Engineer: The target is a bacterial anti-sigma factor antagonist: MIGNHLIYFGTAVFEPNGYITSNNVSDFQKELNSFIKNNSCKKFLVDMEQVEFIDSTGLIAMVSACRLAQSFNKKLSVCSLSPSVRIIFELTQLDQALEIYNDRQSYIYETSNNETLTI

The starting minibinder is: SEEEESEEELREQLETFAEAVRSFRDALFNWDEDEDEFDYRRKLDISLVENGGGRYDLSLSVTERSDDEEESDSFSLEDYSLEELFEIIRRLR

Predicted complex (target, then binder):
Amino acid sequence: MIGNHLIYFGTAVFEPNGYITSNNVSDFQKELNSFIKNNSCKKFLVDMEQVEFIDSTGLIAMVSACRLAQSFNKKLSVCSLSPSVRIIFELTQLDQALEIYNDRQSYIYETSNNETLTI
Amino acid sequence: SEEEESEEELREQLETFAEAVRSFRDALFNWDEDEDEFDYRRKLDISLVENGGGRYDLSLSVTERSDDEEESDSFSLEDYSLEELFEIIRRLR
């Protein structure tokens, strides 16, 4: 397990940390794919705030997760990309396959239907 | 001599690097995860270093290994703001 999981108002949130590289990409991909497949939510958010680096193998894992989500009619988004990770996502146009938000609060604000959380 | 820098030289570097990025992107999105794995012969590397005062040095490289050869295309920018770097990156898309 390389990150925290939580559910927030219809969105399943995955919080990985550290490096997403060949050393741990198998565990990352397995955990993220299972999270998408086995969760009843239709919206998924990967909060990258604690991710320091992602290499080519990590990018493959993100593409794979995006395809998996699409196959289950689910939507995968990301937020809180560091500047260097954001540059990589924009260069590879992964930002067109995944919607990118500045942070978790921006995601919630922009994806809410003007509804507030029911406490 | 070839010590003169110009906007045309920067544009040529951008265009050459953009081609390498497009090739990398195509490989990333066209691999078959059921039958094949992404060709690990391709890498995209980034170094982003802050010099202080909101100024950054950016280095990017795309490496492709073919048979016994390794080809690398690099692009670097020194002393730019983050906003300027993203504007330039958008031209590489």
């Amino acid at each position: 397990m390389i990150g925290n999981h939580l559910i927030y108002f219809g969105t399943a949130v995955f919080e990985p940390n550290g490096y997403i590289t060949s050393n741990n990409v198998s565990d990352f991909q397995k955990e993220l794919n299972s999270f998408i497949k086995n969760n009843s939510c239709k919206k998924f958010l990967v909060d990258m705030e604690q991710v320091e680096f992602i290499d080519s193998t990590g990018l493959i894992a993100m593409v794979s997760a995006c395809r998996l989500a699409q196959s289950f009619n689910k939507k995968l988004s990301v937020c809180s990309l560091s500047p260097s990770v954001r540059i990589i996502f924009e260069l590879t146009q992964l930002d067109q396959a995944l919607e990118i938000y500045n942070d978790r609060q921006s995601y919630i604000y922009e994806t809410s239907n003007n509804e507030t959380l029911t406490i | 001599s070839e010590e003169e820098e110009s906007e045309e030289e920067l544009r040529e570097q951008l265009e050459t690097f953009a081609e390498a990025v497009r090739s990398f992107r195509d490989a990333l999105f066209n691999w078959d995860e059921d039958e094949d794995e992404f060709d690990y012969r391709r890498k995209l590397d980034i170094s982003l270093v802050e010099n202080g005062g909101g100024r950054y040095d950016l280095s990017l490289s795309v490496t492709e290994r073919s048979d016994d050869e390794e080809e690398s295309d690099s692009f670097s920018l020194e002393d730019y703001s983050l906003e300027e770097l993203f504007e330039i990156i958008r031209r590489l898309r």

Analyst: All structures and binding outcomes here are computed predictions, and none comes from an experiment.

Engineer: The first step makes two swaps in the binder, Y40H and L48S. Loop residue Tyr40 touches target Thr57, while Leu48, on strand 1, meets target Pro83, Ser84 and Ile87. What happens?

Analyst: Predicted affinity increases, making this the best design so far. His40 has no lasting target contact. Ser48 hydrogen-bonds to the backbone of target Ser84 and touches Ile88. That bond may help, but the swaps' contributions cannot be separated.

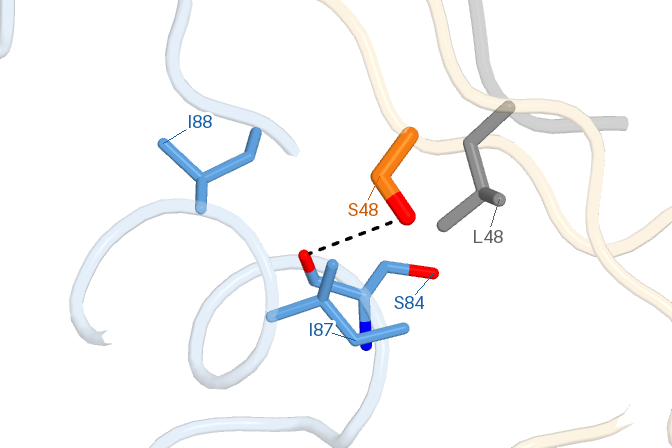
L48S near target Ser84, Ile87 and Ile88, with the old side chain overlaid in gray, the new one in orange and target residues in blue. Only one of the repeated predictions is pictured each time, with dashes for its possible hydrogen bonds; the description keeps to bonds found in a majority of the models.

Engineer: What about F17W and R25K, in helix 1? Phe17 rests on target Leu91, and Arg25 on target Thr92 and Gln93.

Analyst: The predicted effect is strongly negative. Trp17 still reaches Leu91, but Lys25 keeps only Gln93, and binder Leu28 also loses Thr92. Lysine lacks arginine's broad, flat tip and may cover this spot less well.

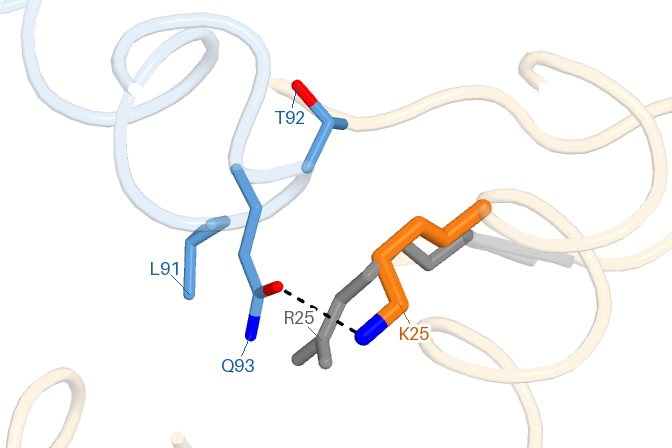
R25K beside target Leu91, Thr92 and Gln93.

Engineer: Take F29D, S47L, S48D and F86K. Phe29, in helix 1, contacts target Val63, Leu94 and Arg67. Ser47 grazes target Ile88, Ser48 bonds to target Ser84, and Phe86, in helix 3, lies against target Arg86, Ile87 and Glu90.

Analyst: Predicted affinity decreases sharply, and no reliable binding arrangement emerges. Replacing aromatic rings with charges probably costs a lot, since charged groups are hard to bury against hydrophobic surface.

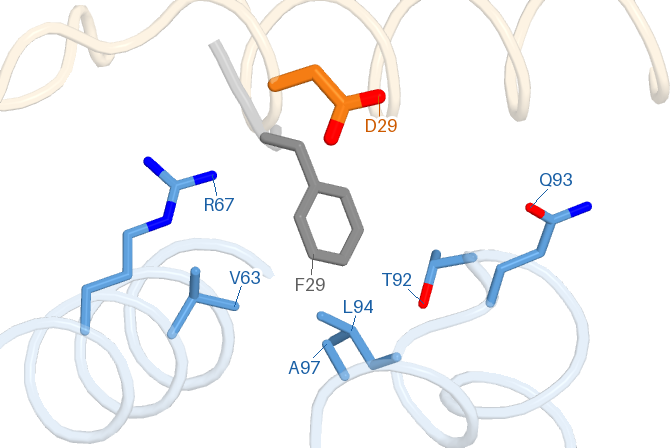
F29D with target Val63, Arg67, Leu94 and Ala97.

Engineer: And S48L with L82M? Ser48 has its bond to target Ser84 and touches Ile88. Leu82, in helix 3, meets target Pro83 and Ile87.

Analyst: The pair is predicted to be beneficial and is carried forward. The restored Leu48 touches Ser84, Met82 keeps leucine's partners, and binder Arg90 gains a salt bridge to target Glu90. Flexible methionine may fit better, and the serine's hydrogen bond appears dispensable.

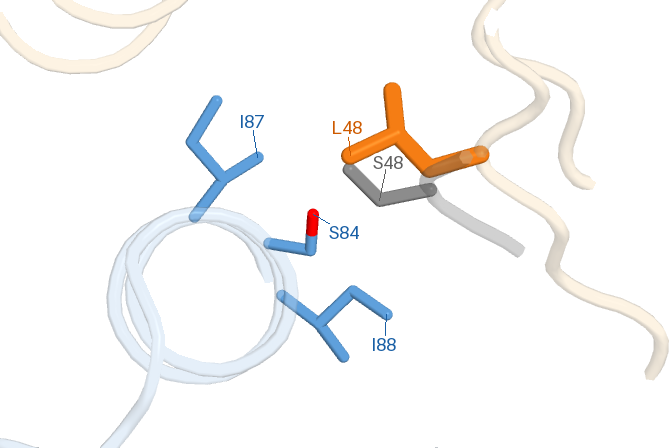
S48L beside target Ser84, Ile87 and Ile88.

Engineer: Next come D45Y, L58G, I89K and R90Y. Asp45, on strand 1, brushes target Ser56, and Leu58, on strand 2, touches target Leu91. In helix 3, Ile89 covers target Ile87, Glu90 and Leu91, while Arg90 pairs with Glu90.

Analyst: The predicted effect is heavily negative. Tyr45 stays marginal, and Gly58 and Tyr90 lose steady contact. Lys89 takes over the salt bridge but leaves Ile87 and Leu91. The charge pair probably cannot repay the lost hydrophobic cover, and glycine may also weaken the strand.

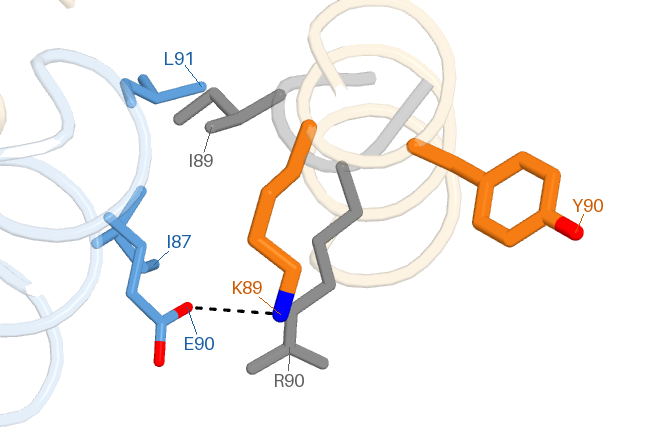
I89K and R90Y with target Ile87, Glu90 and Leu91.

Engineer: How do A18N and F24W fare in helix 1? Ala18 has no regular partner, and Phe24 sits against target Leu59 and Thr92.

Analyst: They are predicted to be neutral, so the best design so far stands. Asn18 hydrogen-bonds to target Gln93, while Trp24 keeps only Leu59, and binder Phe17 and Val21 leave target Leu91. The polar gains may offset the lost packing.

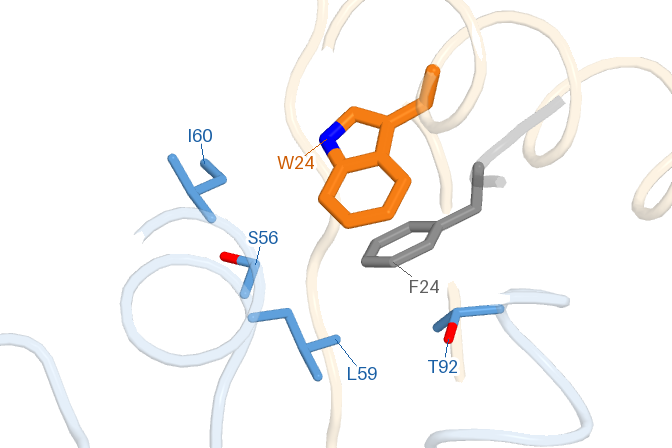
F24W, old pose overlaid on new, near target Leu59 and Thr92.

Engineer: Suppose we make F24Y and F29I. Phe24 touches target Leu59 and Thr92. Phe29 spans target Val63, Gln93, Leu94 and Ala97, with a backbone hydrogen bond to Arg67.

Analyst: Predicted affinity decreases greatly. Tyr24 loses Leu59, and Ile29 retains only the backbone bond. Isoleucine is hydrophobic too, but it seems to lack the ring's reach across this patch.

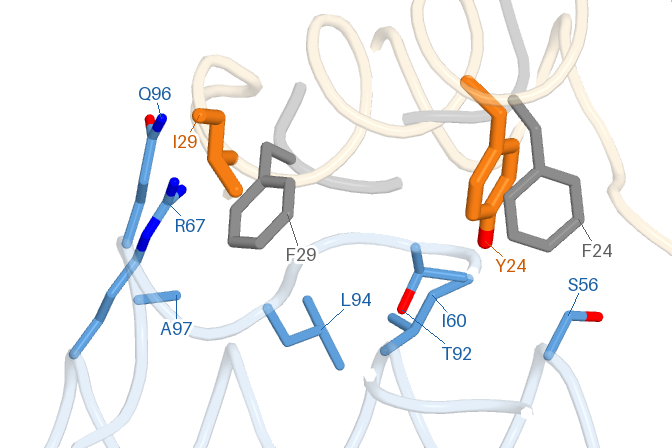
F29I and F24Y with target Arg67, Thr92, Leu94 and Ala97.

Engineer: Consider R25M, L28N, L48V and I89V. Arg25 contacts target Thr92 and hydrogen-bonds to Gln93. Leu28, also in helix 1, nestles among target Leu59, Ile60, Val63 and Thr92. Leu48 touches target Ser84, and Ile89 meets target Ile87, Glu90 and Leu91.

Analyst: The set is predicted to be highly deleterious. Both valines keep the old partners, with Val48 adding target Ile88, but Met25 and Asn28 reach only Ile60. Helix 1 is therefore the likelier problem, with a polar amide now facing hydrophobic residues.

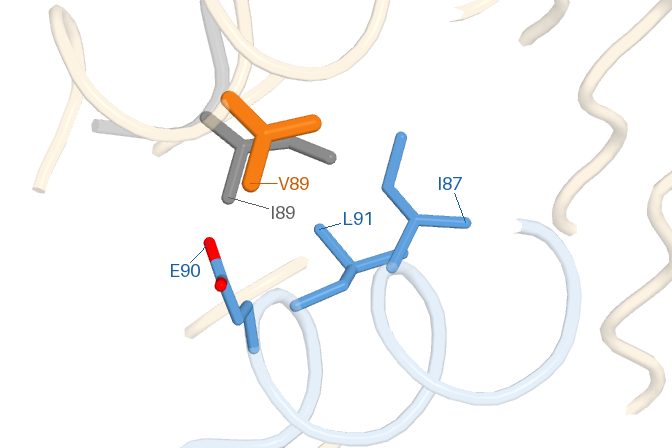
I89V against target Ile87, Glu90 and Leu91.

Engineer: What of V21T and L28H? Val21, in helix 1, touches target Leu91, and Leu28 has its site around target Leu59, Ile60, Val63 and Thr92.

Analyst: There is a large decrease in predicted affinity. Thr21 stays on Leu91 and hydrogen-bonds to its backbone, but His28 holds only Ile60. As with asparagine, a polar side chain seems poorly suited to position 28.

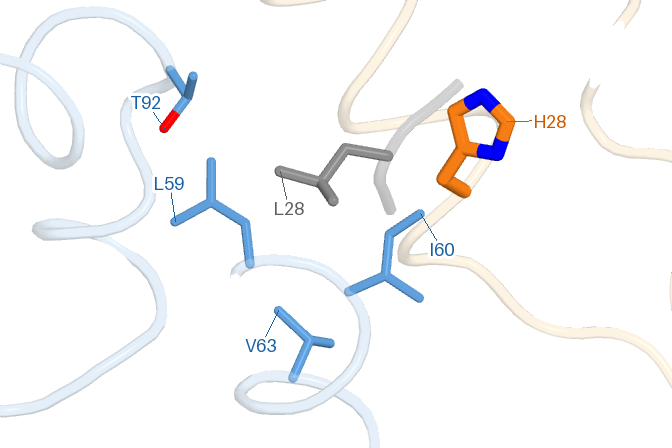
L28H near target Leu59, Ile60, Val63 and Thr92.

Engineer: Now L58Q and F86Y. Leu58 leans on target Leu91, and Phe86 on target Arg86, Ile87 and Glu90.

Analyst: The predicted effect is severely negative, and the binder cannot be placed with confidence. Both swaps add polar groups that may be costly to bury, but no contacts are available to show which matters.

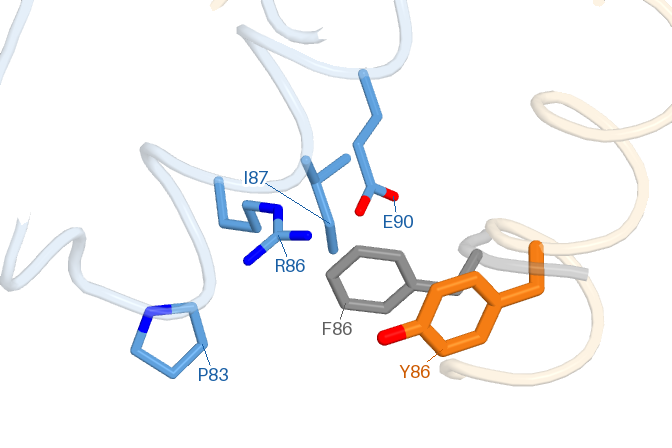
F86Y with target Pro83, Arg86, Ile87 and Glu90.

Engineer: Then E4D, V21F, R25I and L44F? Glu4, early in helix 1, has no steady partner. Val21 meets target Leu91, and Arg25 target Thr92 and Gln93. Leu44, on strand 1, touches target Ile60 and forms a backbone bond with Ser56.

Analyst: Predicted affinity decreases steeply, and the binder shifts. Asp4 stays unengaged, Phe21 moves to target Leu59 and Thr92, Ile25 moves to target Val63 and Leu94, and Phe44 keeps only the backbone bond. Binder Leu28 loses Leu59 and Ile60, so the added bulk may push helix 1 out of position.

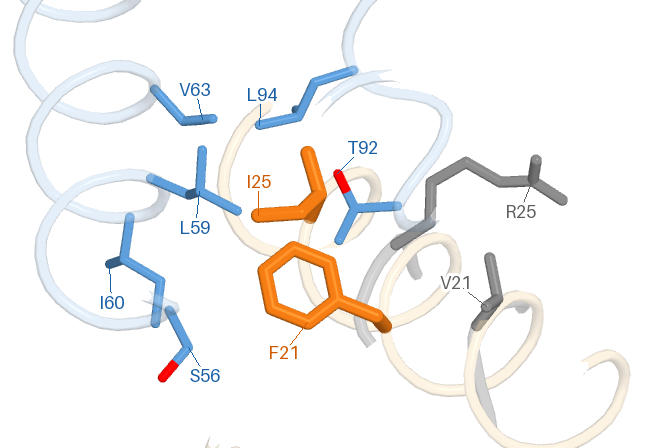
R25I and V21F, old pose overlaid on new, near target Leu59, Val63, Thr92 and Leu94.

Engineer: Try F17W, A18N, V21I and E33P. Phe17 and Val21 both touch target Leu91. Neither Ala18 nor Glu33, in helix 2, has a lasting contact.

Analyst: The predicted effect is positive, and all four join the best design so far. Of these, only Ile21 touches the target steadily, at Leu91. Binder Phe75 also gains Leu91, and binder Ile46 gains target Leu59. Isoleucine's extra carbon may tighten the fit, though the contacts do not single out a cause. Tryptophan's acceptance here casts more suspicion on R25K in the earlier pair.

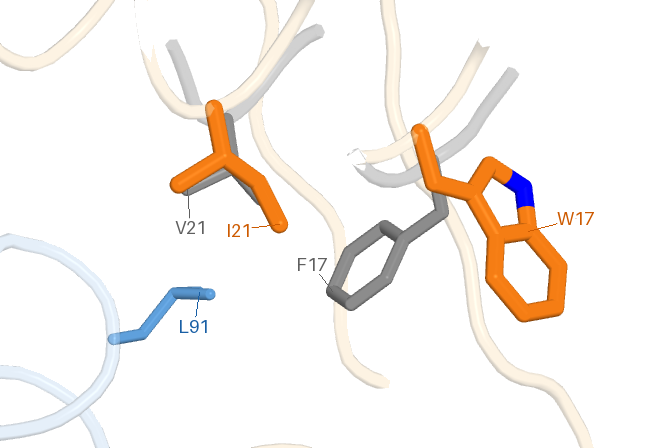
V21I and F17W near target Leu91.

Engineer: How about I21V, F29Y, I89R and R90Q? Ile21 touches target Leu91, and Phe29 covers target Val63, Gln93, Leu94 and Ala97. Ile89 meets target Ile87, Glu90 and Leu91. Arg90 pairs with target Glu90, close to the like-charged target Arg86.

Analyst: This is predicted to be strongly deleterious, with a shifted pose. Val21 moves to target Thr92, Tyr29 loses Gln93 and Leu94, and Gln90 disengages. Arg89 bonds to Glu90's backbone but leaves Ile87. Added polarity at both hydrophobic patches is a plausible cause.

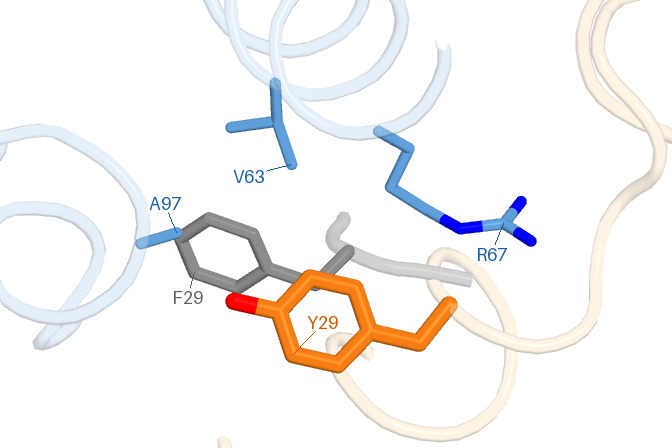
F29Y, old pose overlaid on new, beside target Val63, Arg67 and Ala97.

Engineer: What do L28M and L44F do? Leu28 contacts target Leu59, Ile60 and Val63. Leu44 touches Ile60 and bonds to target Ser56 through its backbone.

Analyst: Predicted affinity decreases by a wide margin. Met28 keeps the same partners, but Phe44 again loses Ile60, and binder Ile46 loses Ser56 and Leu59. The ring may unsettle strand 1, although methionine could share the blame.

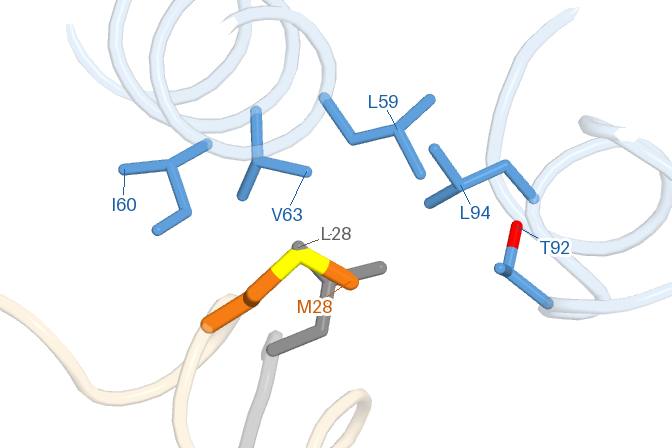
L28M among target Leu59, Ile60 and Val63.

Engineer: Take L28I, D45E, F86R and I89L. Leu28 meets target Leu59, Ile60 and Val63, and Asp45 skims target Ser56. Phe86 spans target Pro83, Arg86, Ile87 and Glu90, while Ile89 touches Ile87, Glu90 and Leu91.

Analyst: The predicted effect is negative. Ile28 trades Val63 for target Thr92, Glu45 remains peripheral, and Leu89 loses Glu90. The binder's new Arg86 touches only Ile87, so losing the ring's broad coverage may be the main cost.

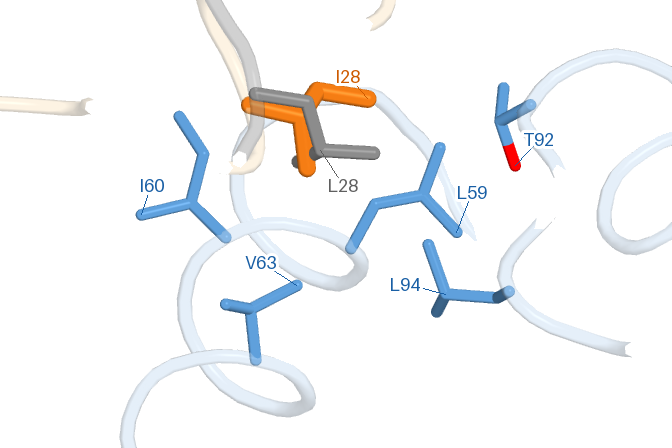
L28I near target Leu59, Ile60, Val63 and Thr92.

Engineer: And W31E with D39M? Trp31, in the loop after helix 1, rests on target Ile60. Asp39, in helix 2, has no regular partner.

Analyst: They are predicted to be very deleterious. Glu31 makes a backbone bond to target Arg67 and Met39 reaches Ile60, but binder Ile21 loses target Leu91, and binder Phe24 and Arg25 lose target Thr92. Tryptophan may help keep helix 1 seated.

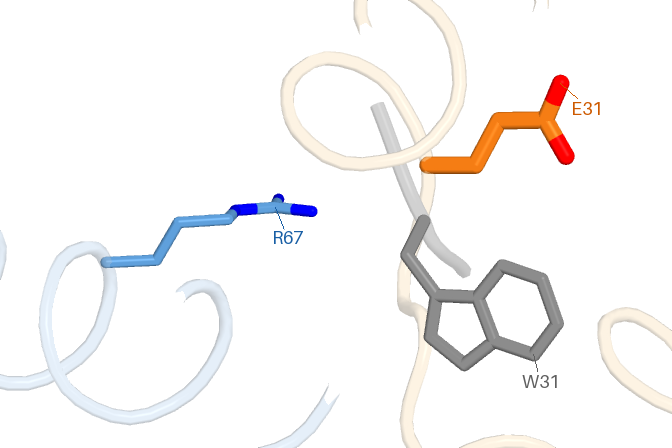
W31E, old pose overlaid on new, near target Arg67.

Engineer: Consider R25W, L58M, I89T and R90N. Arg25 lies against target Thr92 and Gln93, and Leu58 against target Ile87 and Leu91. Ile89 touches those last two and target Glu90, which is Arg90's salt-bridge partner.

Analyst: Predicted affinity decreases. Trp25 spreads over target Leu59, Ile60, Val63 and Leu94 and bonds to Thr92's backbone. Thr89 adds a hydrogen bond to Glu90, Met58 loses Ile87, and Asn90 disengages. Binder Ile21, Phe24 and Leu28 all lose partners, so the large ring may gain its contacts at its neighbours' expense.

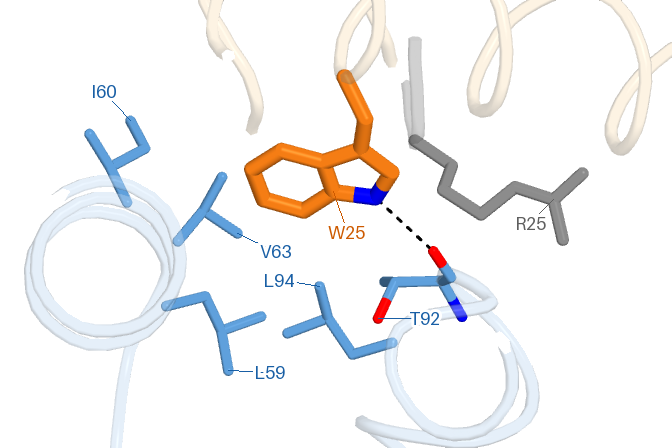
R25W, old pose overlaid on new, with target Leu59, Ile60, Val63, Thr92 and Leu94.

Engineer: What about F29L with W31E? Phe29 covers target Val63, Gln93, Leu94 and Ala97, and Trp31 touches target Ile60.

Analyst: The predicted effect is strongly negative. Both new residues have backbone bonds to target Arg67, but Leu29 otherwise keeps only Ala97, and Glu31 leaves Ile60. Such bonds apparently cannot replace the aromatic packing. Since W31E appears in another losing pair, leucine's share is uncertain.

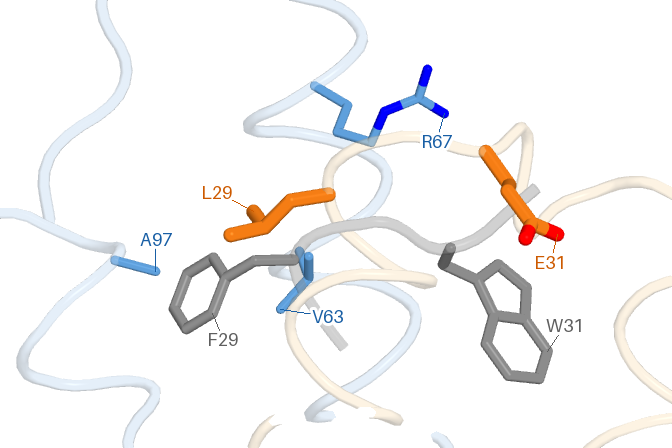
F29L and W31E, old pose overlaid on new, near target Val63, Arg67 and Ala97.

Engineer: And I89L with R93Q? Ile89 meets target Ile87, Glu90 and Leu91. Arg93, at the binder's tail, bonds to Glu90's backbone and forms a salt bridge with target Asp95.

Analyst: The swaps are predicted to be neutral and are not kept. Leu89 holds Ile87 and Leu91, while the binder's Gln93 only grazes target Gln93. The salt bridges from binder positions 90 and 93 both disappear, suggesting that they matter less than the hydrophobic cover.

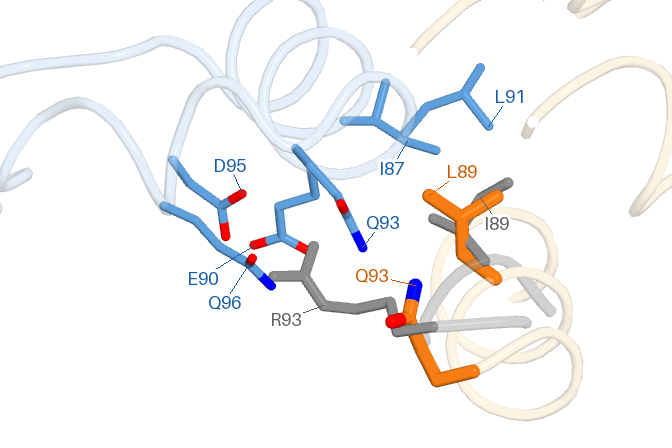
I89L and R93Q with target Ile87, Glu90, Leu91, Gln93 and Asp95.

Engineer: Which design is best overall?

Analyst: The one carrying F17W, A18N, V21I, E33P, Y40H and L82M. Its predicted affinity is far above that of the start, and its interface is modelled with confidence: SEEEESEEELREQLETWNEAIRSFRDALFNWDPDEDEFDHRRKLDISLVENGGGRYDLSLSVTERSDDEEESDSFSLEDYSMEELFEIIRRLR

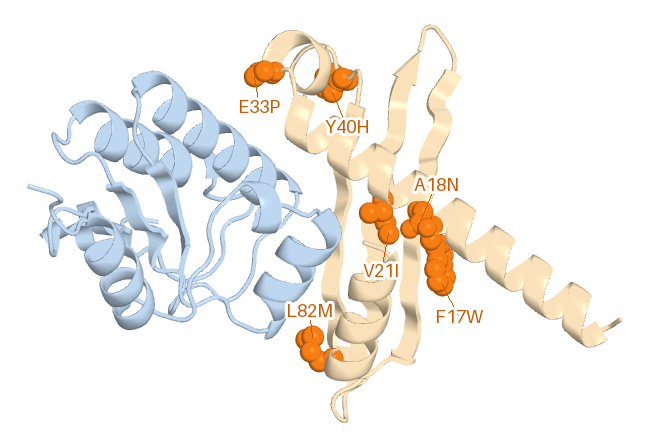
The final complex, with the target in pale blue, the binder in pale orange and side chains that differ from the start as orange spheres.

Engineer: What does this target want from a binder?

Analyst: The predictions favor close hydrophobic cover of two patches, though swaps always came in groups, so individual preferences are inferences. Around target Leu59, Ile60, Val63 and Leu94, they favor leucine at binder positions 28 and 44, phenylalanine at 29 and tryptophan at 31. Nearby, binder Phe24 and Arg25 hold target Thr92, and binder Ile46 contacts target Ser56, Leu59 and Ile88.

Around target Pro83, Ile87 and Leu91, they favor isoleucine at binder position 21, leucine at 58, methionine at 82, phenylalanine at 86, and isoleucine or leucine at 89. Binder position 48 accepts serine or leucine, and the salt bridges to target Glu90 and Asp95 look optional.

The predictions argue against polar or charged residues at binder positions 28, 29, 58, 86 and 89, against removing the rings at 29 and 31, against phenylalanine at 21 or 44, and against replacing Arg25. A new hydrogen bond seldom appears to make up for lost hydrophobic fit.